Engineer: The target is ribonuclease HI from Bacillaceae: MIHVYTDGASAGNPGPSGAGLVFLKDGEAQEFRFHLGDKTNHEAEFAAVDIALEICLQKEWQQVAVRTDSKLVSDSIEKGHVKTKAYAGYLCSILDKIAQLELFFIMWVPSKQNKKADELARLAIREPKRLFR
The starting minibinder is: MSRKERFRENWKLVRKYKKIIIKELGKNDLNKEEMIKKVKEGVKELKKLNLSLEVKMMLVKFMFFYLGGPELSNEKETKKEIKEFREILKQ

Computed backbone of the complex, before any changes:
């Protein structure tokens, strides 16, 4: 099972945003960060999970566990629904990727347990050339 | 039934029982011994349910993920226990 910590950060609401990802595989950490353009903080959090799942699919990682410090993101994915129209597109993209996996779990964690992903997300805010395709 | 359709059906079952499991387990952030003890208790309950082995094993992996976090739910840390629980649940 691949474990991934995700975080989205925004310099404003909306503002320049970044995604930070820490994958744990066989006791080894792999770190990624991407600039997201202008997003709200919640959009950045959804985008971070969506990017994490895309990387998993590209690497053919079929059993994935996501940890996020966004209660909105974790609850929306668990329920398969979000009331806010701005997040519906992100959630739809995420759920389509989850359906391609053999196994998927998501859990909320306190921000103190997500510090490295937060650091990566904040760095990516200032790196507009680090786009995810 | 296609693999994609089977996954969606299994996902619905897993979501339903995850809520029950979280209520029953309560605490997470357990040490290894506490985690294994709790998962063993959960396996006894899973054995009673009319669920496929595939769904039961997904729920075993969820219990490790929920209780132990990434360090203890790592495949290296739980490989032996998962193999043993699979044999128990086949019965």
């Amino acid at each position: 099972m691949i474990h991934v910590y995700t975080d989205g950060a925004s310099a404003g609401n909306p503002g320049p945003s970044g995604a930070g990802l820490v994958f744990l595989k066989d006791g080894e950490a792999q770190e990624f960060r991407f600039h997201l353009g202008d997003k709200t903080n919640h959009e950045a959090e959804f985008a971070a999970v969506d990017i994490a799942l895309e990387i998993c699919l590209q690497k053919e990682w079929q059993q994935v566990a996501v940890r996020t410090d966004s209660k909105l993101v974790s609850d929306s994915i668990e329920k398969g629904h979000v009331k806010t129209k701005a997040y519906a597109g992100y959630l739809c993209s995420i759920l389509d990727k989850i359906a391609q996996l053999e196994l998927f779990f998501i859990m909320w964690v306190p921000s103190k347990q997500n510090k490295k992903a937060d650091e990566l997300a904040r760095l990516a805010i200032r790196e507009p050339k680090r786009l995810f395709r | 039934m296609s693999r994609k359709e089977r996954f969606r059906e299994n996902w619905k079952l897993v979501r339903k029982y995850k809520k029950i499991i979280i209520k029953e387990l309560g605490k997470n952030d357990l040490n290894k011994e506490e985690m294994i003890k709790k998962v063993k208790e959960g396996v006894k309950e899973l054995k009673k349910l009319n669920l496929s082995l595939e769904v039961k094993m997904m729920l075993v992996k969820f219990m490790f993920f929920y209780l132990g976090g990434p360090e203890l739910s790592n495949e290296k840390e739980t490989k032996k226990e998962i193999k043993e629980f699979r044999e128990i649940l086949k019965q």

Analyst: All structures and outcomes here are computed predictions, untested by experiment.

Engineer: What does W11Y/E75D do to the binder?

Analyst: It is predicted to be neutral, so the starting design stays. In helix 1, tyrosine rests against target F104 as tryptophan did. In helix 4, D75 loses the hydrogen bond to target M1's backbone, but binder N74 bonds to that backbone and target H3, perhaps compensating.

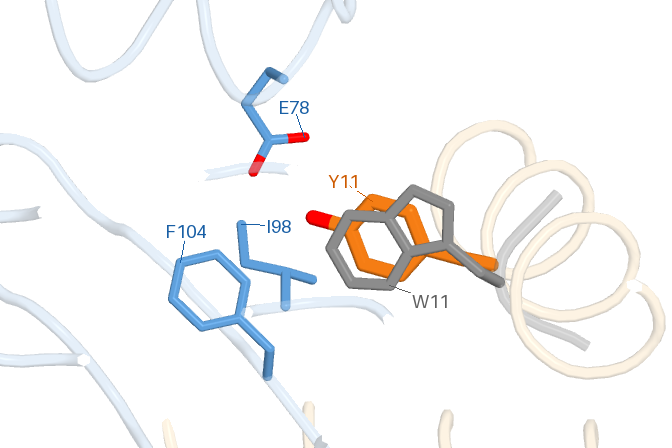
W11Y, with the old side chain gray, the new orange, and target E78, I98 and F104 blue. Dashes in these pictures mark polar contacts in a single prediction; the discussion ignores those that don't recur across predictions.

Engineer: And F7V/Y66Q/S73H?

Analyst: The calculation strongly disfavors it and finds no reliable binding pose. Binder F7, in helix 1, lay against target I98 and A99, while the other two only grazed the target. Losing that ring may matter, though no substitution is isolated.

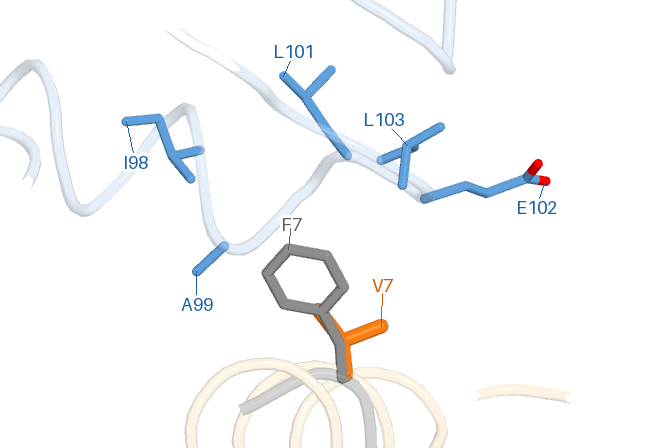
F7V, overlaid on the earlier pose, near target I98 and A99.

Engineer: What about K4L/F65M/N74D?

Analyst: It is predicted to be harmless, but isn't kept. In helix 3, methionine preserves nonpolar contact with target A65, F105 and M107, trading R67 for M1. Binder L4 stays peripheral, binder D74 nears the like-charged target D26, and binder K61 leaves target F105.

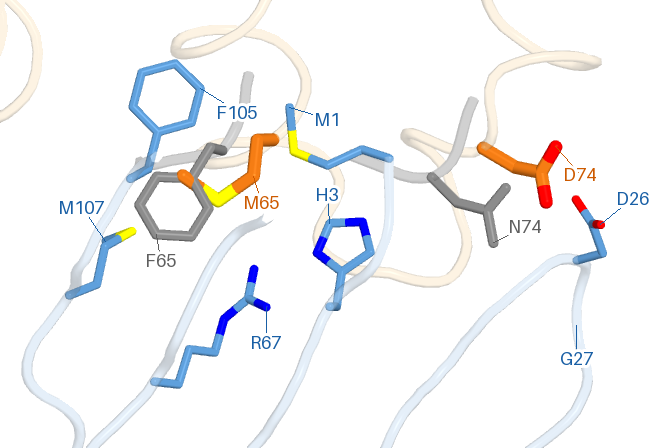
F65M/N74D with target M1, D26, F105 and M107.

Engineer: How does W11M/K18F/P70V fare?

Analyst: By the model, it is far less likely to bind and cannot be placed reliably. It removes a ring against target F104, a salt bridge to target E78, and a loop proline nestled against target H3, Y5, L24 and R67. Any of these could matter.

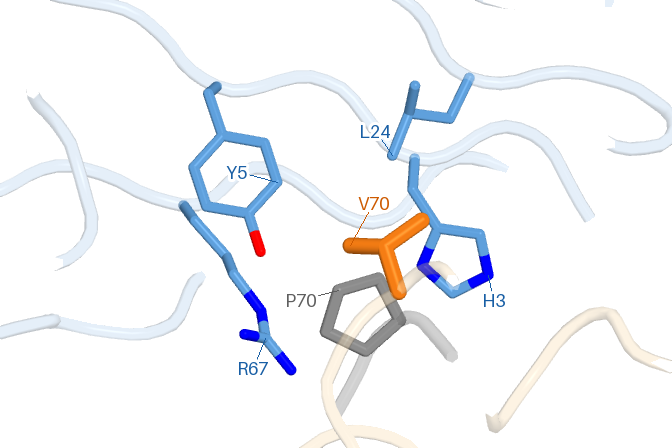
P70V with target H3, Y5, L24 and R67.

Engineer: And F7Y/K18H/Y66M?

Analyst: The predicted effect is strongly negative, with no dependable pose. A hydroxyl may suit the nonpolar target I98 and A99 poorly, and mostly uncharged histidine may pair weakly with target E78, but both are inferences.

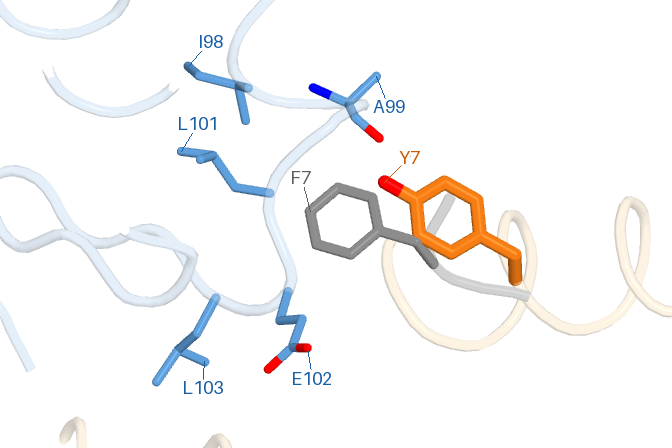
F7Y, overlaid on the earlier pose, near target I98 and A99.

Engineer: What does M58Q do alone?

Analyst: It is predicted to be neutral and isn't adopted. This helix 3 residue still leans on target L103, so methionine seems dispensable. Binder K18 also gains contact with target F105.

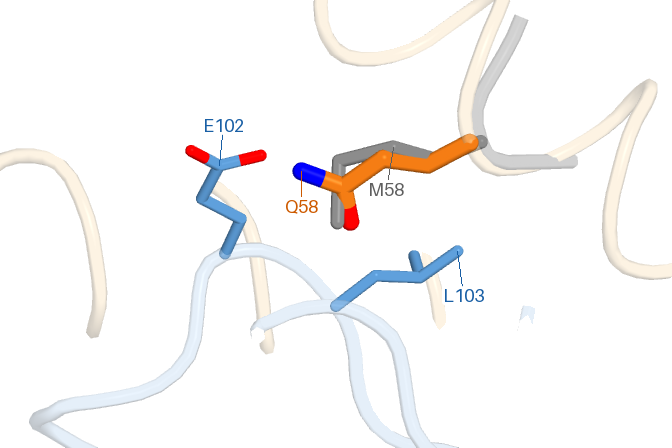
M58Q beside target E102 and L103.

Engineer: What about K4E/F7M/F65V?

Analyst: The calculation favors it, making it the best design so far. Binder V65 keeps target F105 and M107, leaves A65, reaches M1 and H3, and hydrogen-bonds through its backbone to target R67. Its smaller size may let helix 3 settle closer. Binder M7 shifts from target I98 and A99 to E102, and binder E4 stays marginal. The credit can't be divided among them.

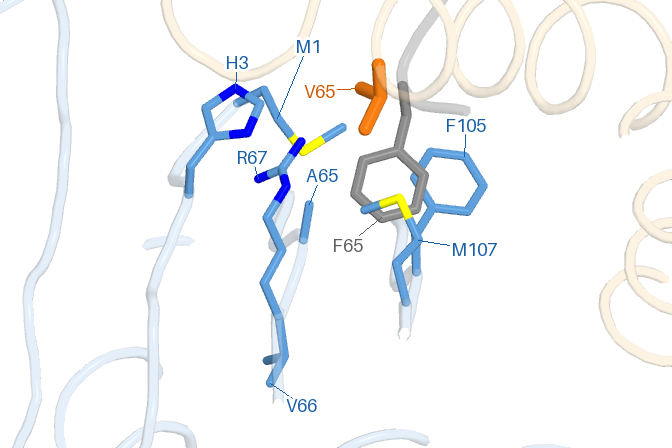
F65V with target M1, H3, R67, F105 and M107.

Engineer: From there, M58G/K61E/F62A?

Analyst: That is predicted to be highly deleterious. In helix 3, G58 almost loses target L103; E61 gives up a hydrogen bond to target Q63 and contact with L103 and F105, meeting M1 instead; and binder A62 keeps target F105 but not M107. The binder shifts, and new contacts elsewhere apparently cannot replace the lost nonpolar bulk.

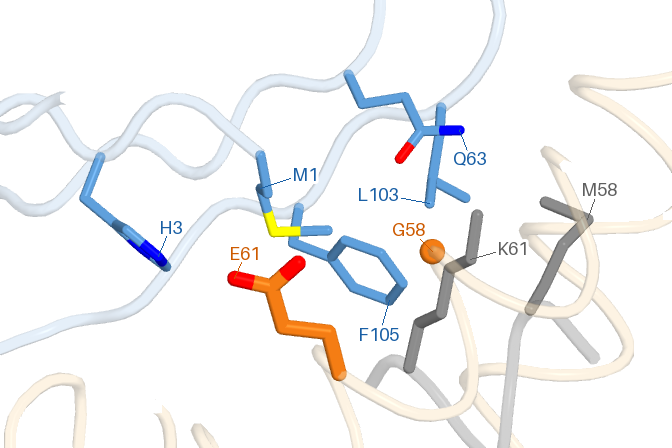
K61E and M58G with target M1, Q63, L103 and F105.

Engineer: And E4R?

Analyst: The predicted effect is neutral, so E4 stays. Either side chain only brushes target A99, arginine also skimming D96, so charge seems unimportant this early in helix 1.

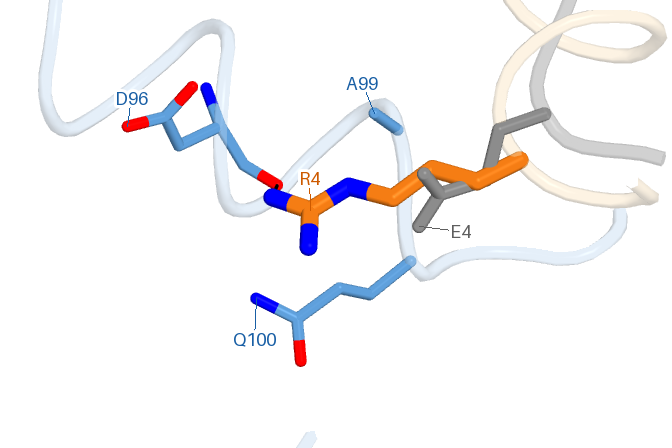
E4R near target D96, A99 and Q100.

Engineer: How about K18R/E75D?

Analyst: It is predicted to be harmful. Arginine retains the salt bridge to target E78, binder position 75 has no lasting contact either way, and binder S73 and N74 gain hydrogen bonds. The contacts don't explain the decline.

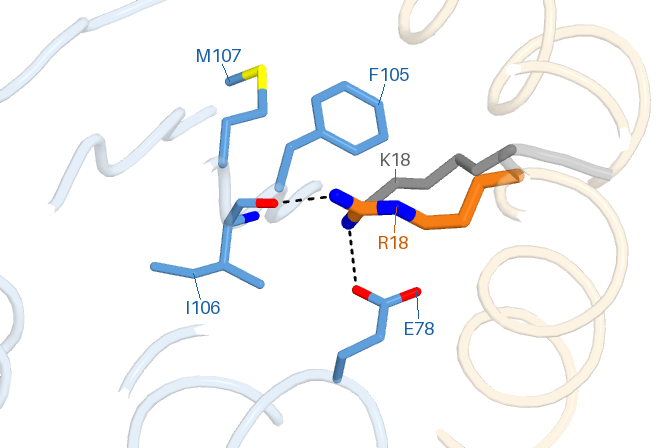
K18R with target E78, F105, I106 and M107.

Engineer: What happens with W11V/V65W/G69N?

Analyst: This mutant is strongly disfavored, with no trustworthy pose. Valine removes the binder ring lying on target I98, tryptophan may crowd the site at target F105 and M107, and asparagine may strain the loop at glycine's position. Their effects can't be separated.

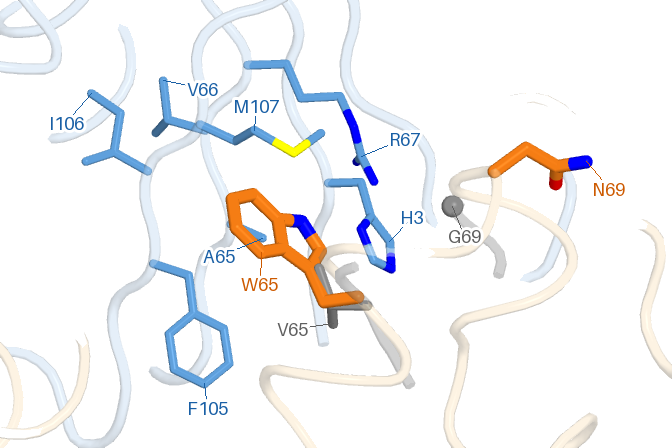
V65W/G69N with target H3, R67, F105 and M107.

Engineer: And D29N?

Analyst: It is predicted to be harmless, though not carried forward. This loop residue makes no persistent target contact, charged or not.

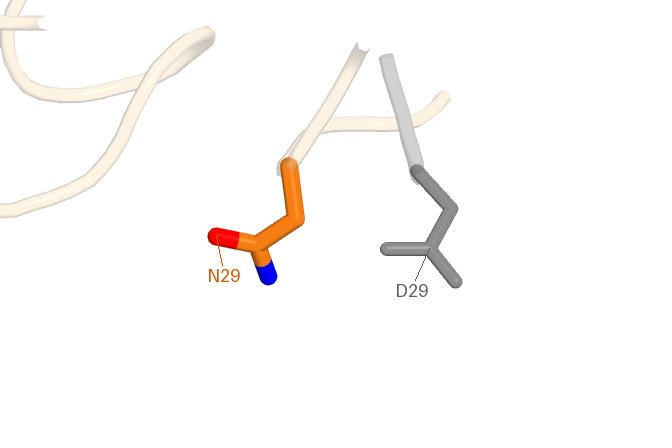
D29N, with the old binder overlaid on the new pose and no target residue close enough to draw.

Engineer: What about R3F/E4L/G69S?

Analyst: It is less likely to bind, by the model. Faint contacts disappear: binder position 3 with target E102, 4 with target A99, and 69 with target H3 and R67. The new hydrophobic side chains find no target surface to cover.

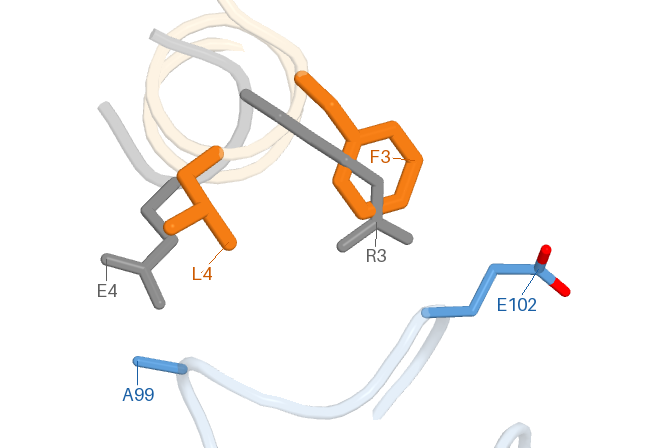
R3F/E4L near target A99 and E102.

Engineer: How does K18T/K61R/E75Q do?

Analyst: The predicted effect is negative. Short, uncharged threonine loses the salt bridge to target E78. That seems the likeliest cause, since binder R61 preserves lysine's contacts and binder Q75 merely grazes target Q63, but it isn't isolated.

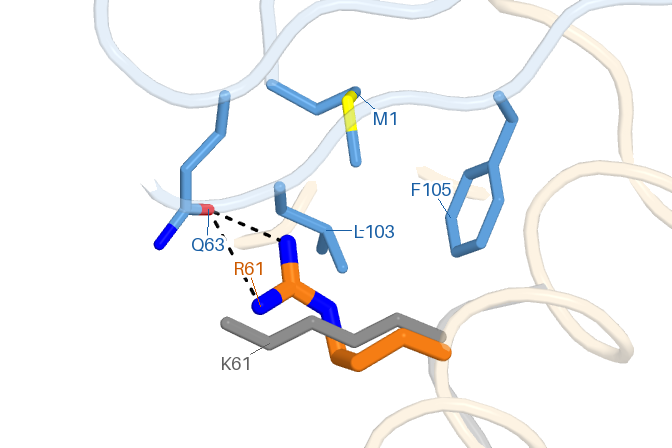
K61R with target M1, Q63, L103 and F105.

Engineer: And R15N/K61L?

Analyst: It is predicted to be very harmful, leaving the pose uncertain. Binder R15, in helix 1, had hydrogen-bonded to the backbone of target E78 and K79, while binder K61 bonded to target Q63 and lay along L103 and F105. Both helices change together, so neither substitution can take the blame alone.

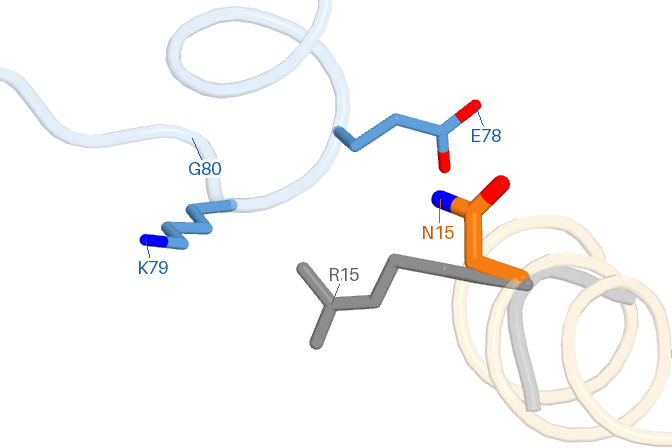
R15N, overlaid on the earlier pose, near target E78, K79 and G80.

Engineer: What does R8E do?

Analyst: The calculation is indifferent, and R8 stays. This helix 1 position loses only a glancing contact with target A99.

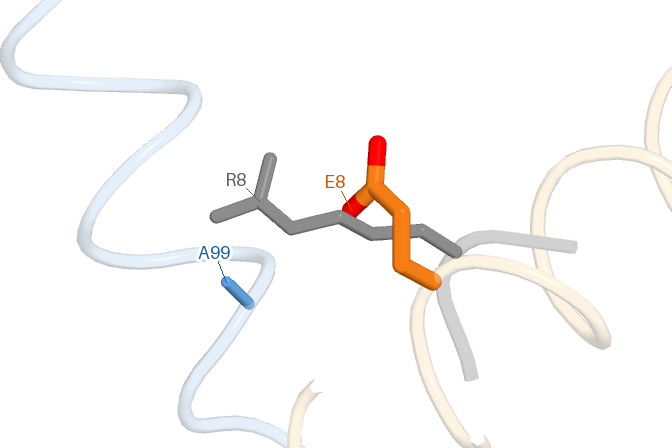
R8E near target A99.

Engineer: What about M7F/R15N?

Analyst: It is predicted to be beneficial and becomes the best design so far. The restored phenylalanine covers target I98, A99 and L101 as well as E102. Binder N15 still touches target E78 but lacks arginine's backbone bonds, and binder K61 loses its bond to target Q63. The ring's burial plausibly outweighs those losses. Since R15N is tolerated here, suspicion for the R15N/K61L result leans toward K61L, though the backgrounds differ.

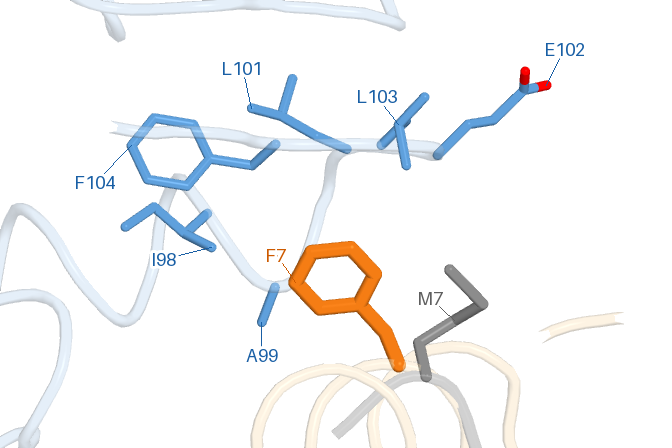
M7F with target I98, A99, L101 and E102.

Engineer: And W11Y on this background?

Analyst: The predicted effect is positive, and it is carried forward. Tryptophan rested on target I77; tyrosine hydrogen-bonds to that residue's backbone and lies against target I98. Binder N15 also gains a bond to target E78's backbone. A ring with a polar tip seems to suit this spot. The neutral W11Y/E75D mutant showed no bond to target I77, so the benefit probably depends on the surrounding sequence.

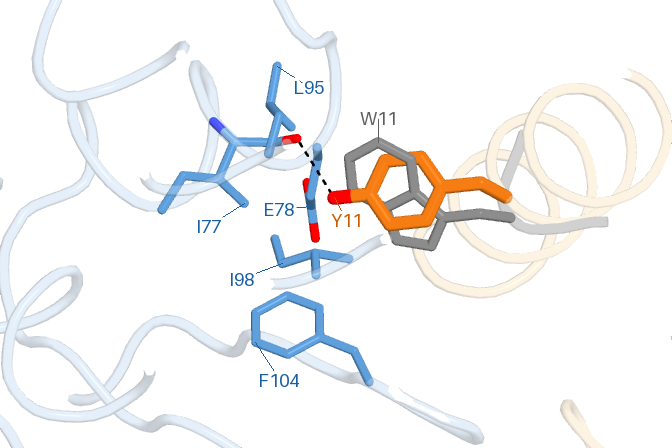
W11Y with target I77, E78 and I98.

Engineer: How about F7W/Y11R/F62M?

Analyst: The model makes it far less likely to bind. Binder R11 touches target E78 but loses the I77 bond and I98 contact. Binder W7 trades target A99 for F104, and binder M62 loses target M107. All three may loosen the fit, despite a new bond from binder S73 to target H3.

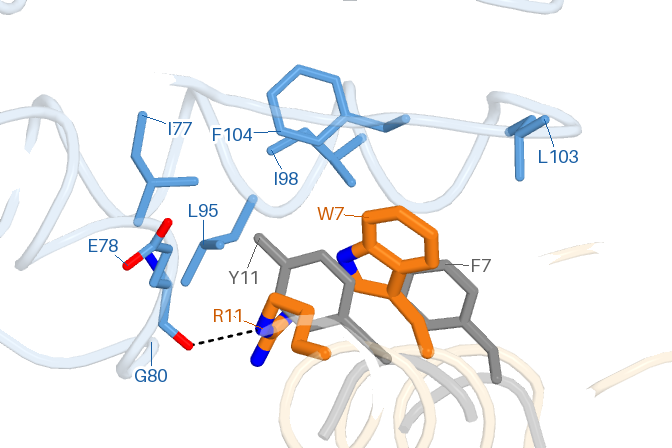
Y11R and F7W with target I77, E78, I98 and F104.

Engineer: Which design is best overall?

Analyst: The one carrying K4E/W11Y/R15N/F65V, predicted to be far more likely to bind than the start, with a confidently modelled interface: MSREERFRENYKLVNKYKKIIIKELGKNDLNKEEMIKKVKEGVKELKKLNLSLEVKMMLVKFMFVYLGGPELSNEKETKKEIKEFREILKQ

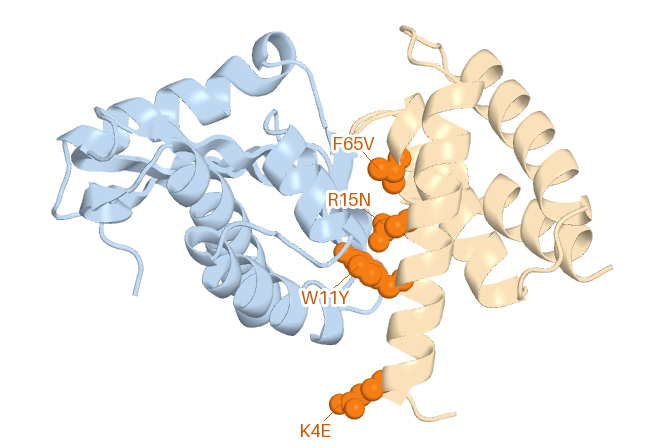
The final complex, target pale blue and binder pale orange, with side chains that differ from the start as orange spheres.

Engineer: What does this target want from a binder?

Analyst: The predictions favor nonpolar cover over its strand residues L103, F105 and M107. Binder helix 3 supplies that through M58, where glutamine also serves, the long stem of K61, aromatic F62 and compact V65, whose backbone bonds to target R67. Binder P70 extends the cover to target H3 and L24.

On helix 1, they favor phenylalanine at 7 against target I98 and A99, tyrosine at 11 bonding to target I77's backbone, and valine at 14 against target F105. Asparagine at 15 and lysine at 18 hold target E78 through its backbone and its charge.

They disfavor mutants that strip helix 3 of its bulk, replace K18 or K61, or put tryptophan at 7 or 65, though these substitutions always come with others. Changing charge at the outlying binder positions 4, 8 and 29 makes little predicted difference.